The target is a bacterial STAS/SEC14 domain-containing protein.

Target sequence: MSLNREWRHGEQQAWFEAPDILWARFRGAITLETSVWSCGVYREMADAQRFYLAADITDSHLSPESRRYLVDHAQAGWFLGVVYIGAAMEQKATTKSLMVGAMLSGGMRLDTAYVDSAEEARAWIARHREAAARTG

Starting minibinder sequence: DEADAFELVVDLIFEEVERYFRKLREEEGMSPEEAARIAIRILYKYLYYALDDDDDDDDEELVEIFIEVLLERLRLLY

The two are predicted to dock like this:
């Protein structure tokens, strides 16, 4: 079963690519309202299946309250893995803290990668799927 | 530069570690030493993935340095 769905909230977009990739595109200042929206999208997807999140965060900035909301409400168990696309140095710091917070609250590992393009994100996801199949 | 980036990562991650440490102290009633040990043990388990920006083999050494910095900061909260 596959979901071919699209979500939008202002300049932010998310869309599902079968079998298990949720793409998200964030731009500009990411407000608390946007974080509430994105968690809603992730929760809706997680109700159906775990998924890879491939998040393009190029030229975006996560506000402190938005980061706090994501740490408090996003669940590591929703994701098979998370790939950030286009992160500058400050964004890597903020998203690493976000991933650590999620892992501390969830008590589980969450594999994360930083890449420069959607094509690289797909490659990482493909390798991750193969590694999981071999070990599991 | 890398020193500035390291400090930013330390600052932001310590915010999450401090919240968890305080949770252990306040909700579980742990001593500061016990809470710090548990918070760092869990963090050590996951920190390798949080600090890995590439396939650099030096990540294990960075994790050890990072852990010592976090422990030092936690001791200031005792």
């Amino acid at each position: 079963m596959s979901l071919n769905r699209e979500w939008r909230h202002g300049e932010q977009q998310a869309w599902f690519e079968a079998p298990d990739i949720l793409w998200a595109r964030f731009r500009g200042a990411i407000t608390l309202e946007t974080s509430v929206w994105s968690c809603g999208v992730y929760r809706e997807m997680a109700d159906a299946q775990r998924f890879y999140l491939a998040a393009d965060i190029t030229d975006s900035h996560l506000s402190p309250e938005s980061r706090r909301y994501l740490v408090d409400h996003a669940q590591a168990g929703w994701f098979l893995g998370v790939v950030y696309i286009g992160a500058a140095m400050e964004q890597k710091a903020t998203t690493k803290s976000l991933m650590v917070g999620a892992m501390l609250s969830g008590g589980m590992r969450l594999d994360t990668a930083y890449v420069d393009s959607a094509e690289e994100a797909r490659a990482w996801i493909a390798r991750h799927r193969e590694a999981a199949a071999r070990t599991g | 530069d890398e020193a500035d980036a390291f400090e930013l990562v330390v600052d932001l991650i310590f915010e999450e570690v401090e919240r968890y440490f305080r949770k252990l102290r306040e909700e579980e009633g742990m001593s500061p030493e016990e809470a710090a040990r548990i918070a760092i043990r869990i963090l050590y388990k996951y920190l390798y993935y949080a600090l890995d920006d590439d396939d650099d083999d030096d990540d294990e050494e960075l994790v050890e340095i990072f852990i010592e910095v976090l422990l030092e900061r936690l001791r200031l909260l005792y």

All structures here are computer models, so every effect on binding is a prediction rather than a measurement.

Trial 1 combines Ala5Leu, Leu12Val and Tyr49Glu, and ranks worse than the starting design. Originally, Ala5 and Leu12 on the binder's first helix lie against the target's Met89, Ala93 and Thr94, while Tyr49 on its second helix hydrogen-bonds to the target's Arg109. The variant cannot be placed reliably, and no single mutation can be blamed. The starting sequence remains the working design.

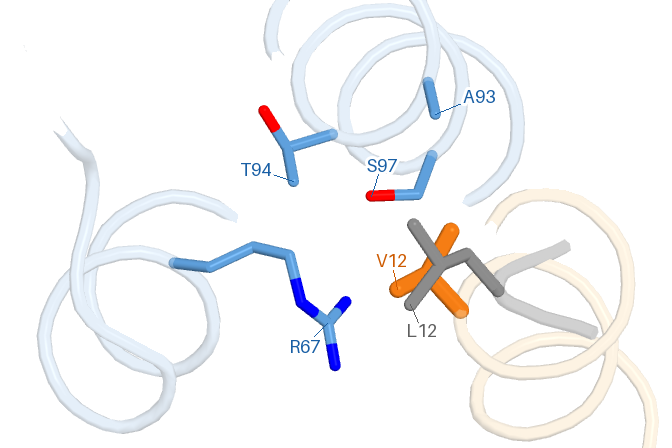
Leu12Val beside target Arg67, Ala93, Thr94 and Ser97, with the old side chain gray, the new one orange and target residues blue. Dashes in these pictures mark polar contacts in a single prediction; the text follows the consensus of the predictions, so the two can differ.

In trial 2, Ala50Val strengthens predicted binding. Alanine at this second-helix position offers only a backbone hydrogen bond to the target's Lys96. Valine keeps that bond and adds packing against Lys96, Val100 and Met103, so its two extra methyl groups probably fill unused space on a nonpolar surface. This variant becomes the working design.

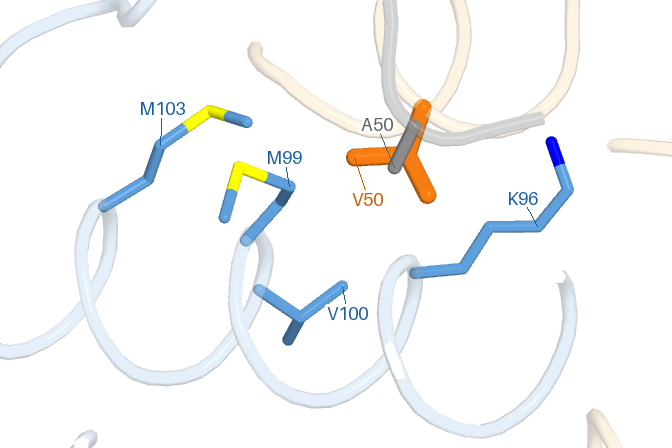
Ala50Val with target Lys96, Met99, Val100 and Met103.

Trial 3, Tyr46Ala, scores below the working design. The tyrosine extends from the second helix across the target's Met103, Met108 and Arg109 and hydrogen-bonds to the backbone of Gly107. Alanine reaches only Val100 and Met103, and the binder's Leu43 and Tyr49 each lose a contact too. The large ring seems necessary to span the gap to the target's loop, and it stays.

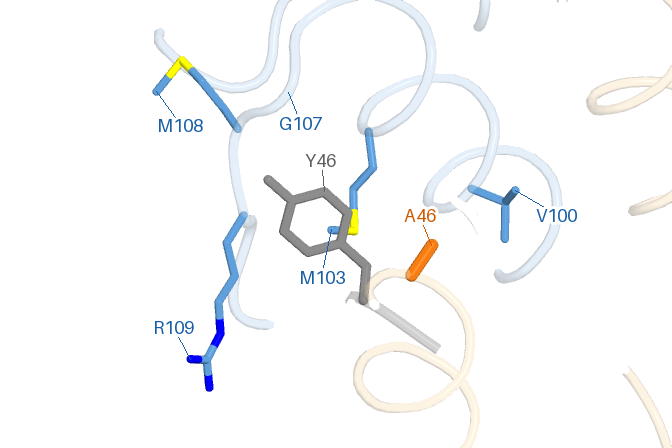
Tyr46Ala with target Val100, Met103, Gly107, Met108 and Arg109.

With Arg19Asp in trial 4, predicted binding is far weaker. Arg19, on the first helix, forms a salt bridge with the target's Asp72 and rests against Arg68 despite their like charges. The variant has no dependable pose. Reversing the charge plausibly turns attraction to Asp72 into repulsion, so arginine is retained.

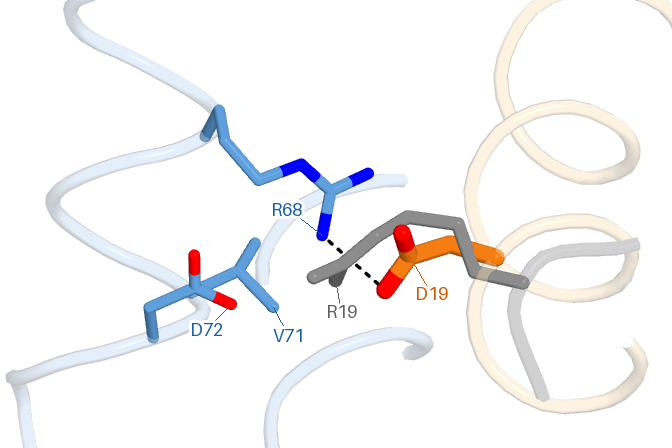
Arg19Asp with target Arg68, Val71 and Asp72.

Trial 5 introduces Ala39Met and ranks level with the working design. Both side chains merely graze the target's Leu104 from the second helix, while the binder's Glu15 loses one salt bridge and Leu43 its packing. Extra length apparently finds little to grip here, and the mutation is not kept.

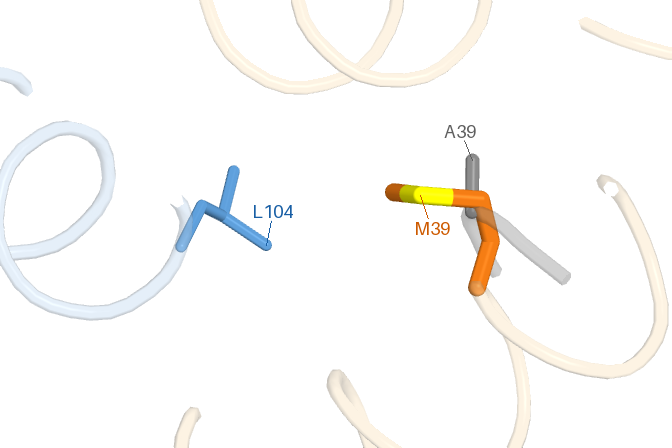
Ala39Met near target Leu104.

Ala5Val, Asp53Ser and Asp59Pro enter together in trial 6, which ranks better. Val5 meets the target's Met89 as alanine did, and the binder's Leu12 gains contact with Thr94. Ser53, on the second helix, gives up a salt bridge to the target's Lys96, while position 59, on the third helix, has no lasting target contact either way. Slightly fuller packing or reduced crowding of negative charges in the binder could help, but the contributions cannot be separated. All three join the working design.

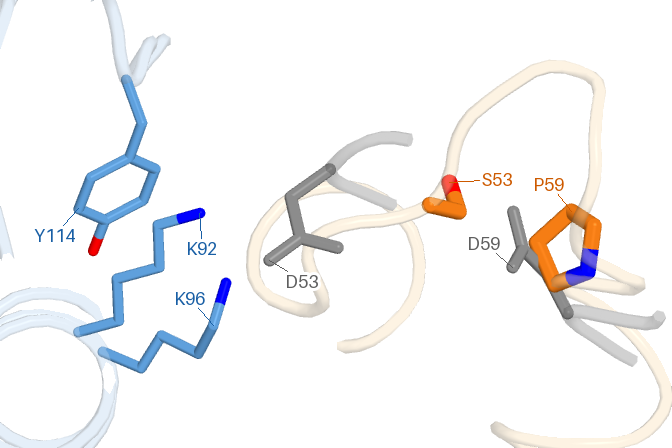
Asp53Ser and Asp59Pro with target Lys92, Lys96 and Tyr114.

Trial 7 makes Leu12Gly, Tyr20Phe and Tyr49Asn, and predicted binding is about unchanged. Gly12 loses the leucine's packing on the target's Ala93 and Thr94, whereas Phe20, on the first helix, preserves contact with Leu104. Asn49 still lies against the target's Arg109 but hydrogen-bonds to the backbone of Leu110 instead, and the binder's Tyr46 now reaches Leu104. Gains may offset losses. None of the mutations is carried forward.

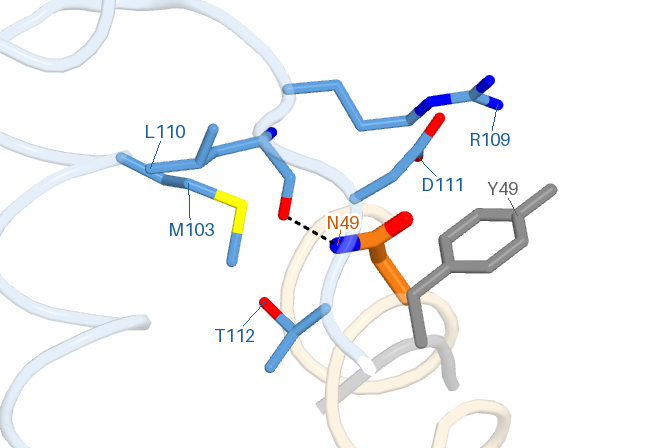
Tyr49Asn with target Met103, Arg109, Leu110, Asp111 and Thr112.

Tyr49Glu alone, in trial 8, scores below the working design. Tyrosine's packing and hydrogen bond with the target's Arg109 give way to a salt bridge, but the new carboxylate also sits close to the target's Asp111. Repulsion there, together with loss of the ring, may outweigh the new pairing.

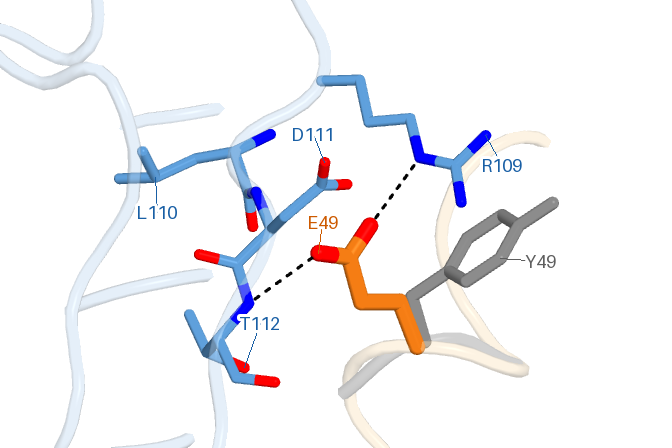
Tyr49Glu with target Arg109, Leu110, Asp111 and Thr112.

Trial 9 places the opposite charge there with Tyr49Arg and also ranks worse. Arginine pairs with the target's Asp111 but lies against the positive Arg109. Either charge thus meets one partner and one opponent, which suggests that a neutral side chain suits this site. Tyr49 stays.

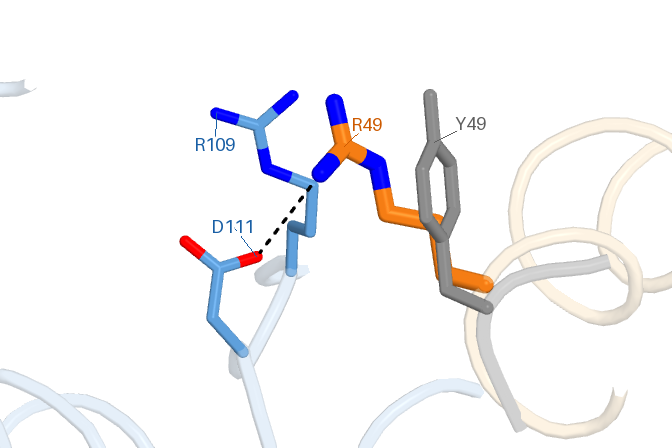
Tyr49Arg with target Arg109 and Asp111.

Leu51Gln, in trial 10, makes predicted binding much weaker. Either residue only brushes the target's Lys96 from the second helix. Elsewhere, the binder's Leu12 loses contact with Ala93 and Val50 with Val100, although Tyr46 gains Leu104. The effect looks indirect, perhaps because a polar amide supports the binder's own packing less well than a large hydrophobic group. The mutation is dropped.

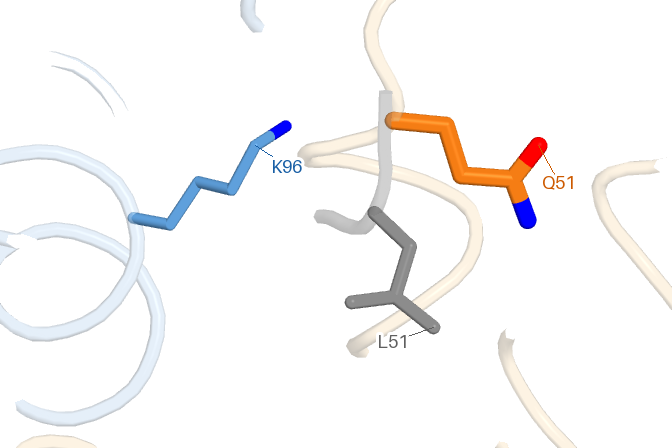
Leu51Gln near target Lys96.

Trial 11 brings together Leu12Ile, Tyr20Ile and Val50Gln, and scores far below the working design. The original residues cover the target's Ala93 and Thr94, Leu104, and Lys96 and Val100, respectively. No reliable complex emerges for the variant. Reshaping three packing sites at once may be too disruptive, but the individual costs are unknown, and all three mutations are discarded.

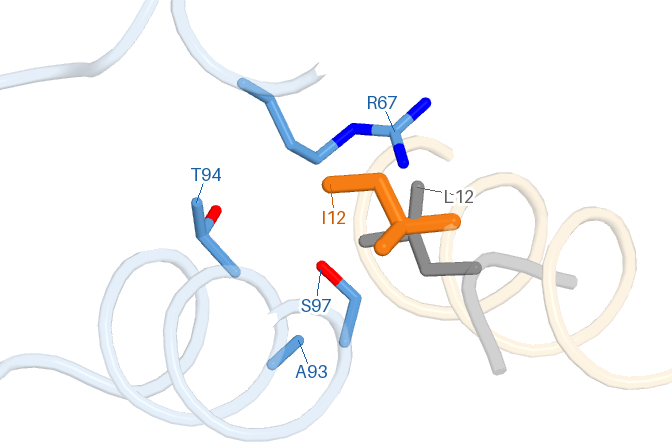
Leu12Ile with target Arg67, Ala93, Thr94 and Ser97.

In trial 12, Leu43Lys ranks far worse. Leu43, on the second helix, makes only slight contact with the target's Val100, yet the lysine variant has no convincing placement. A charge may be costly beside this nonpolar surface, or may unsettle the binder's core. Leucine is kept.

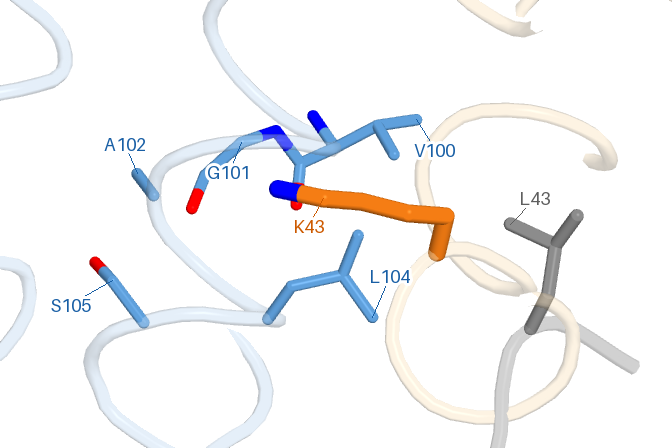
Leu43Lys, laid onto the earlier design's pose, with target Val100, Gly101, Ala102, Leu104 and Ser105.

Predicted binding is again far weaker in trial 13, with Glu16Val, Tyr46Ala and Tyr49Pro. Glu16, on the first helix, normally forms salt bridges with the target's Arg67 and Arg68 and contacts Val71 and Gly101, while the two tyrosines hold the target's loop from Gly107 to Arg109. The variant's pose is uncertain. It removes both the charge and the rings, and proline may distort the second helix. Only Tyr46Ala has been shown to hurt on its own. The working design stands.

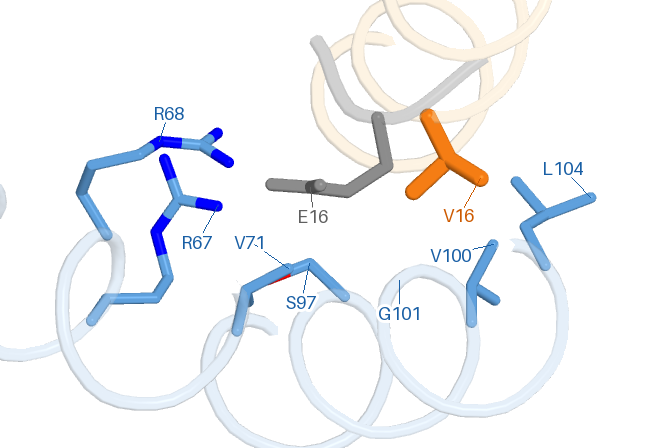
Glu16Val, laid onto the earlier design's pose, with target Arg67, Arg68, Val71, Ser97, Val100, Gly101 and Leu104.

Trial 14, Leu12His, scores far below the working design. Histidine touches the same target residues as leucine, Ala93 and Thr94, so the contacts do not explain the drop. A rigid, polar ring may simply fit less comfortably.

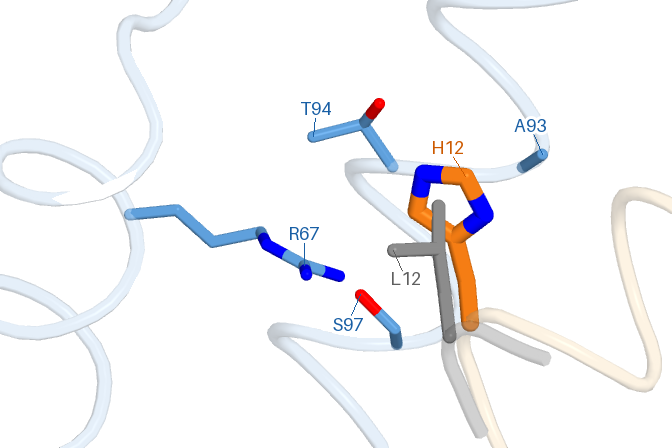
Leu12His with target Arg67, Ala93, Thr94 and Ser97.

Leu12Glu follows in trial 15 and weakens predicted binding. Glutamate maintains that packing and adds a salt bridge to the target's Arg67, but the binder's Glu15 loses its bridge to Arg68. With Glu15 and Glu16 already serving these arginines, another acid may only compete for them.

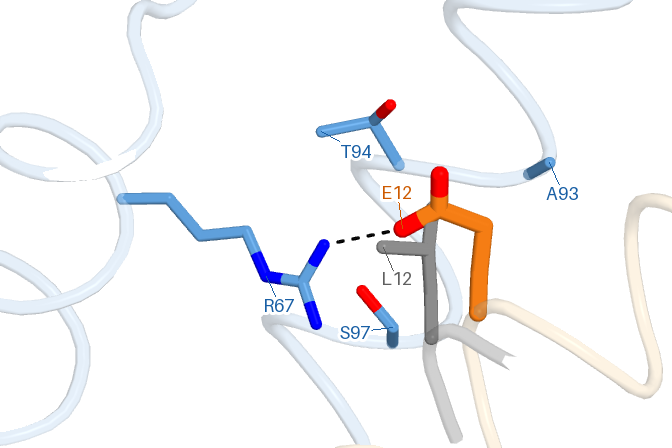
Leu12Glu with target Arg67, Ala93, Thr94 and Ser97.

Trial 16 isolates Leu12Val, which ranks far worse. The shorter side chain leaves the target's Ala93 and Thr94 for Ser97, and new hydrogen bonds from the binder's Tyr49 to Asp111 and Ser53 to Lys96 do not compensate. Leucine stays, and its particular shape seems to matter. Size alone is no explanation, since glycine was tolerated alongside two other mutations in trial 7.

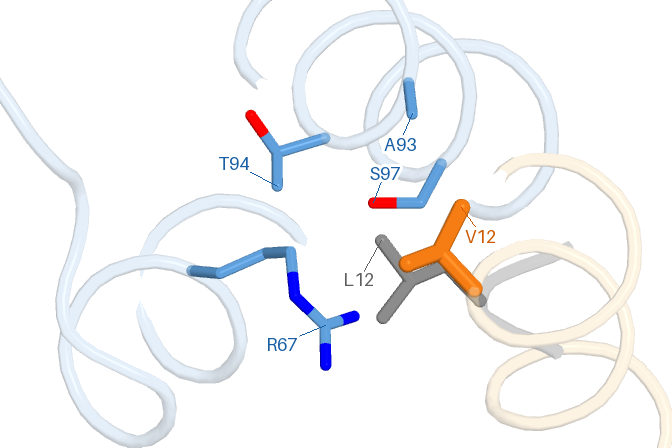
Leu12Val with target Arg67, Ala93, Thr94 and Ser97.

With Leu51Tyr in trial 17, predicted binding is stronger. Where leucine scarcely reached the target's Lys96, tyrosine packs against it. The interface also adjusts: the binder's Leu12 loses Ala93 but gains Arg67 and Ser97, Tyr46 gains Leu104, and Tyr46 and Val50 each lose a hydrogen bond involving backbone. The ring probably offers lysine's long carbon chain a broad surface while preserving the hydrophobic bulk that glutamine lacked. This becomes the working design.

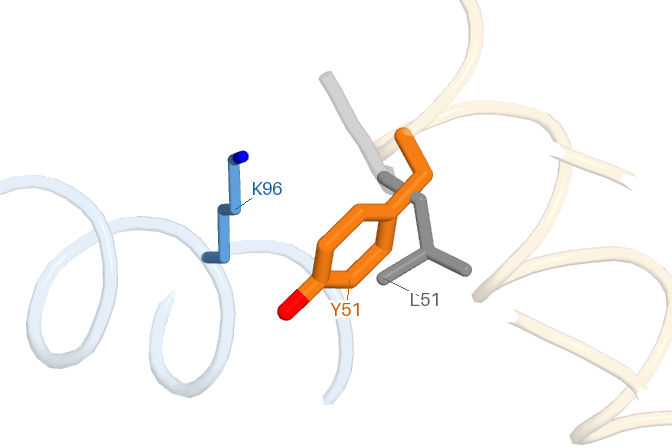
Leu51Tyr with target Lys96.

Trial 18 combines Lys23Arg, Tyr44Arg and Tyr49Glu, and scores below the working design. Arg23, on the first helix, gains only a glancing contact with the target's Leu104 and Ser105, and position 44, on the second, remains without a stable target contact. Glu49 adds a salt bridge to the existing packing on the target's Arg109. The decline agrees with trial 8, although the arginines may contribute, and none of the three is kept.

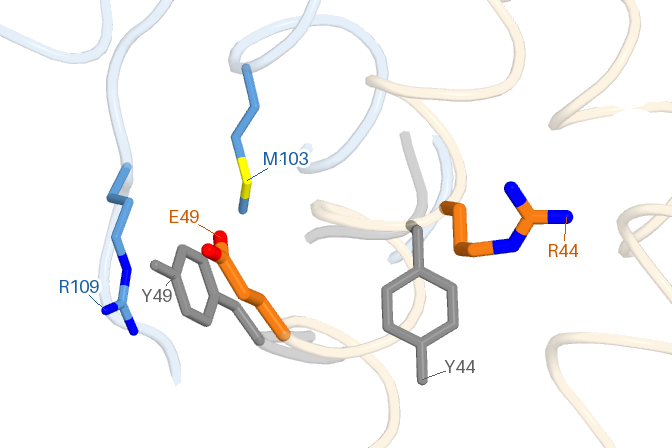
Tyr49Glu and Tyr44Arg with target Met103 and Arg109.

The best design overall comes from trial 17 and carries Ala5Val, Ala50Val, Leu51Tyr, Asp53Ser and Asp59Pro. It ranks far better than the start, and its interface is modeled with confidence.

Final sequence: DEADVFELVVDLIFEEVERYFRKLREEEGMSPEEAARIAIRILYKYLYYVYDSDDDDDPEELVEIFIEVLLERLRLLY

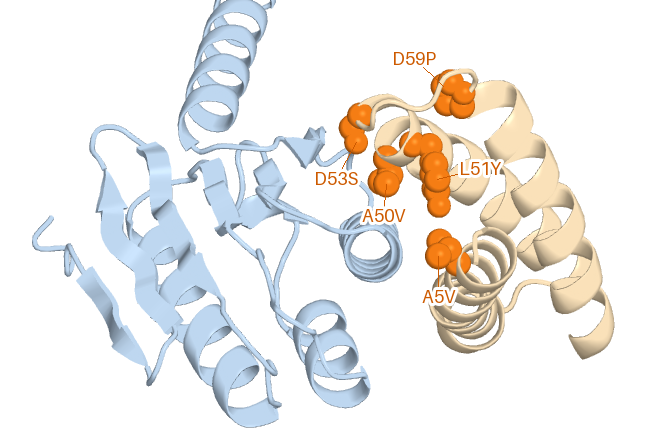
The final complex, with the target pale blue, the binder pale orange and side chains that differ from the start as orange spheres.

Against this target, the predictions favor nonpolar packing flanked by well-matched charges. On the binder's first helix, Val5, Leu8, Val9, Leu12, Ile13 and Tyr20 follow the target's surface from Met89 to Leu104, and leucine outperforms every single replacement tried at position 12. The acids Glu15 and Glu16 pair with the target's Arg67 and Arg68, while position 19 favors a positive side chain facing Asp72.

On the second helix, the models favor a large aromatic residue at 46 against the target's Met103, Leu104 and Met108, and a neutral one at 49 beside Arg109 and Asp111. Valine at 50 covers the target's Lys96 and Val100, with tyrosine at 51 also packing on Lys96. Just beyond, the binder's Ser53 hydrogen-bonds to the backbone of Thr112 and Asp54 pairs with Lys92 and Lys96, though neither position is tested alone.

The predictions disfavor trimming Tyr46, reversing the charge at 19, placing either charge at 49, and putting lysine at 43 or glutamine at 51, even though the leucines there hardly touch the target. An added salt bridge is no assurance of stronger predicted binding, whereas both single mutations that improve the design add packing around the target's Lys96.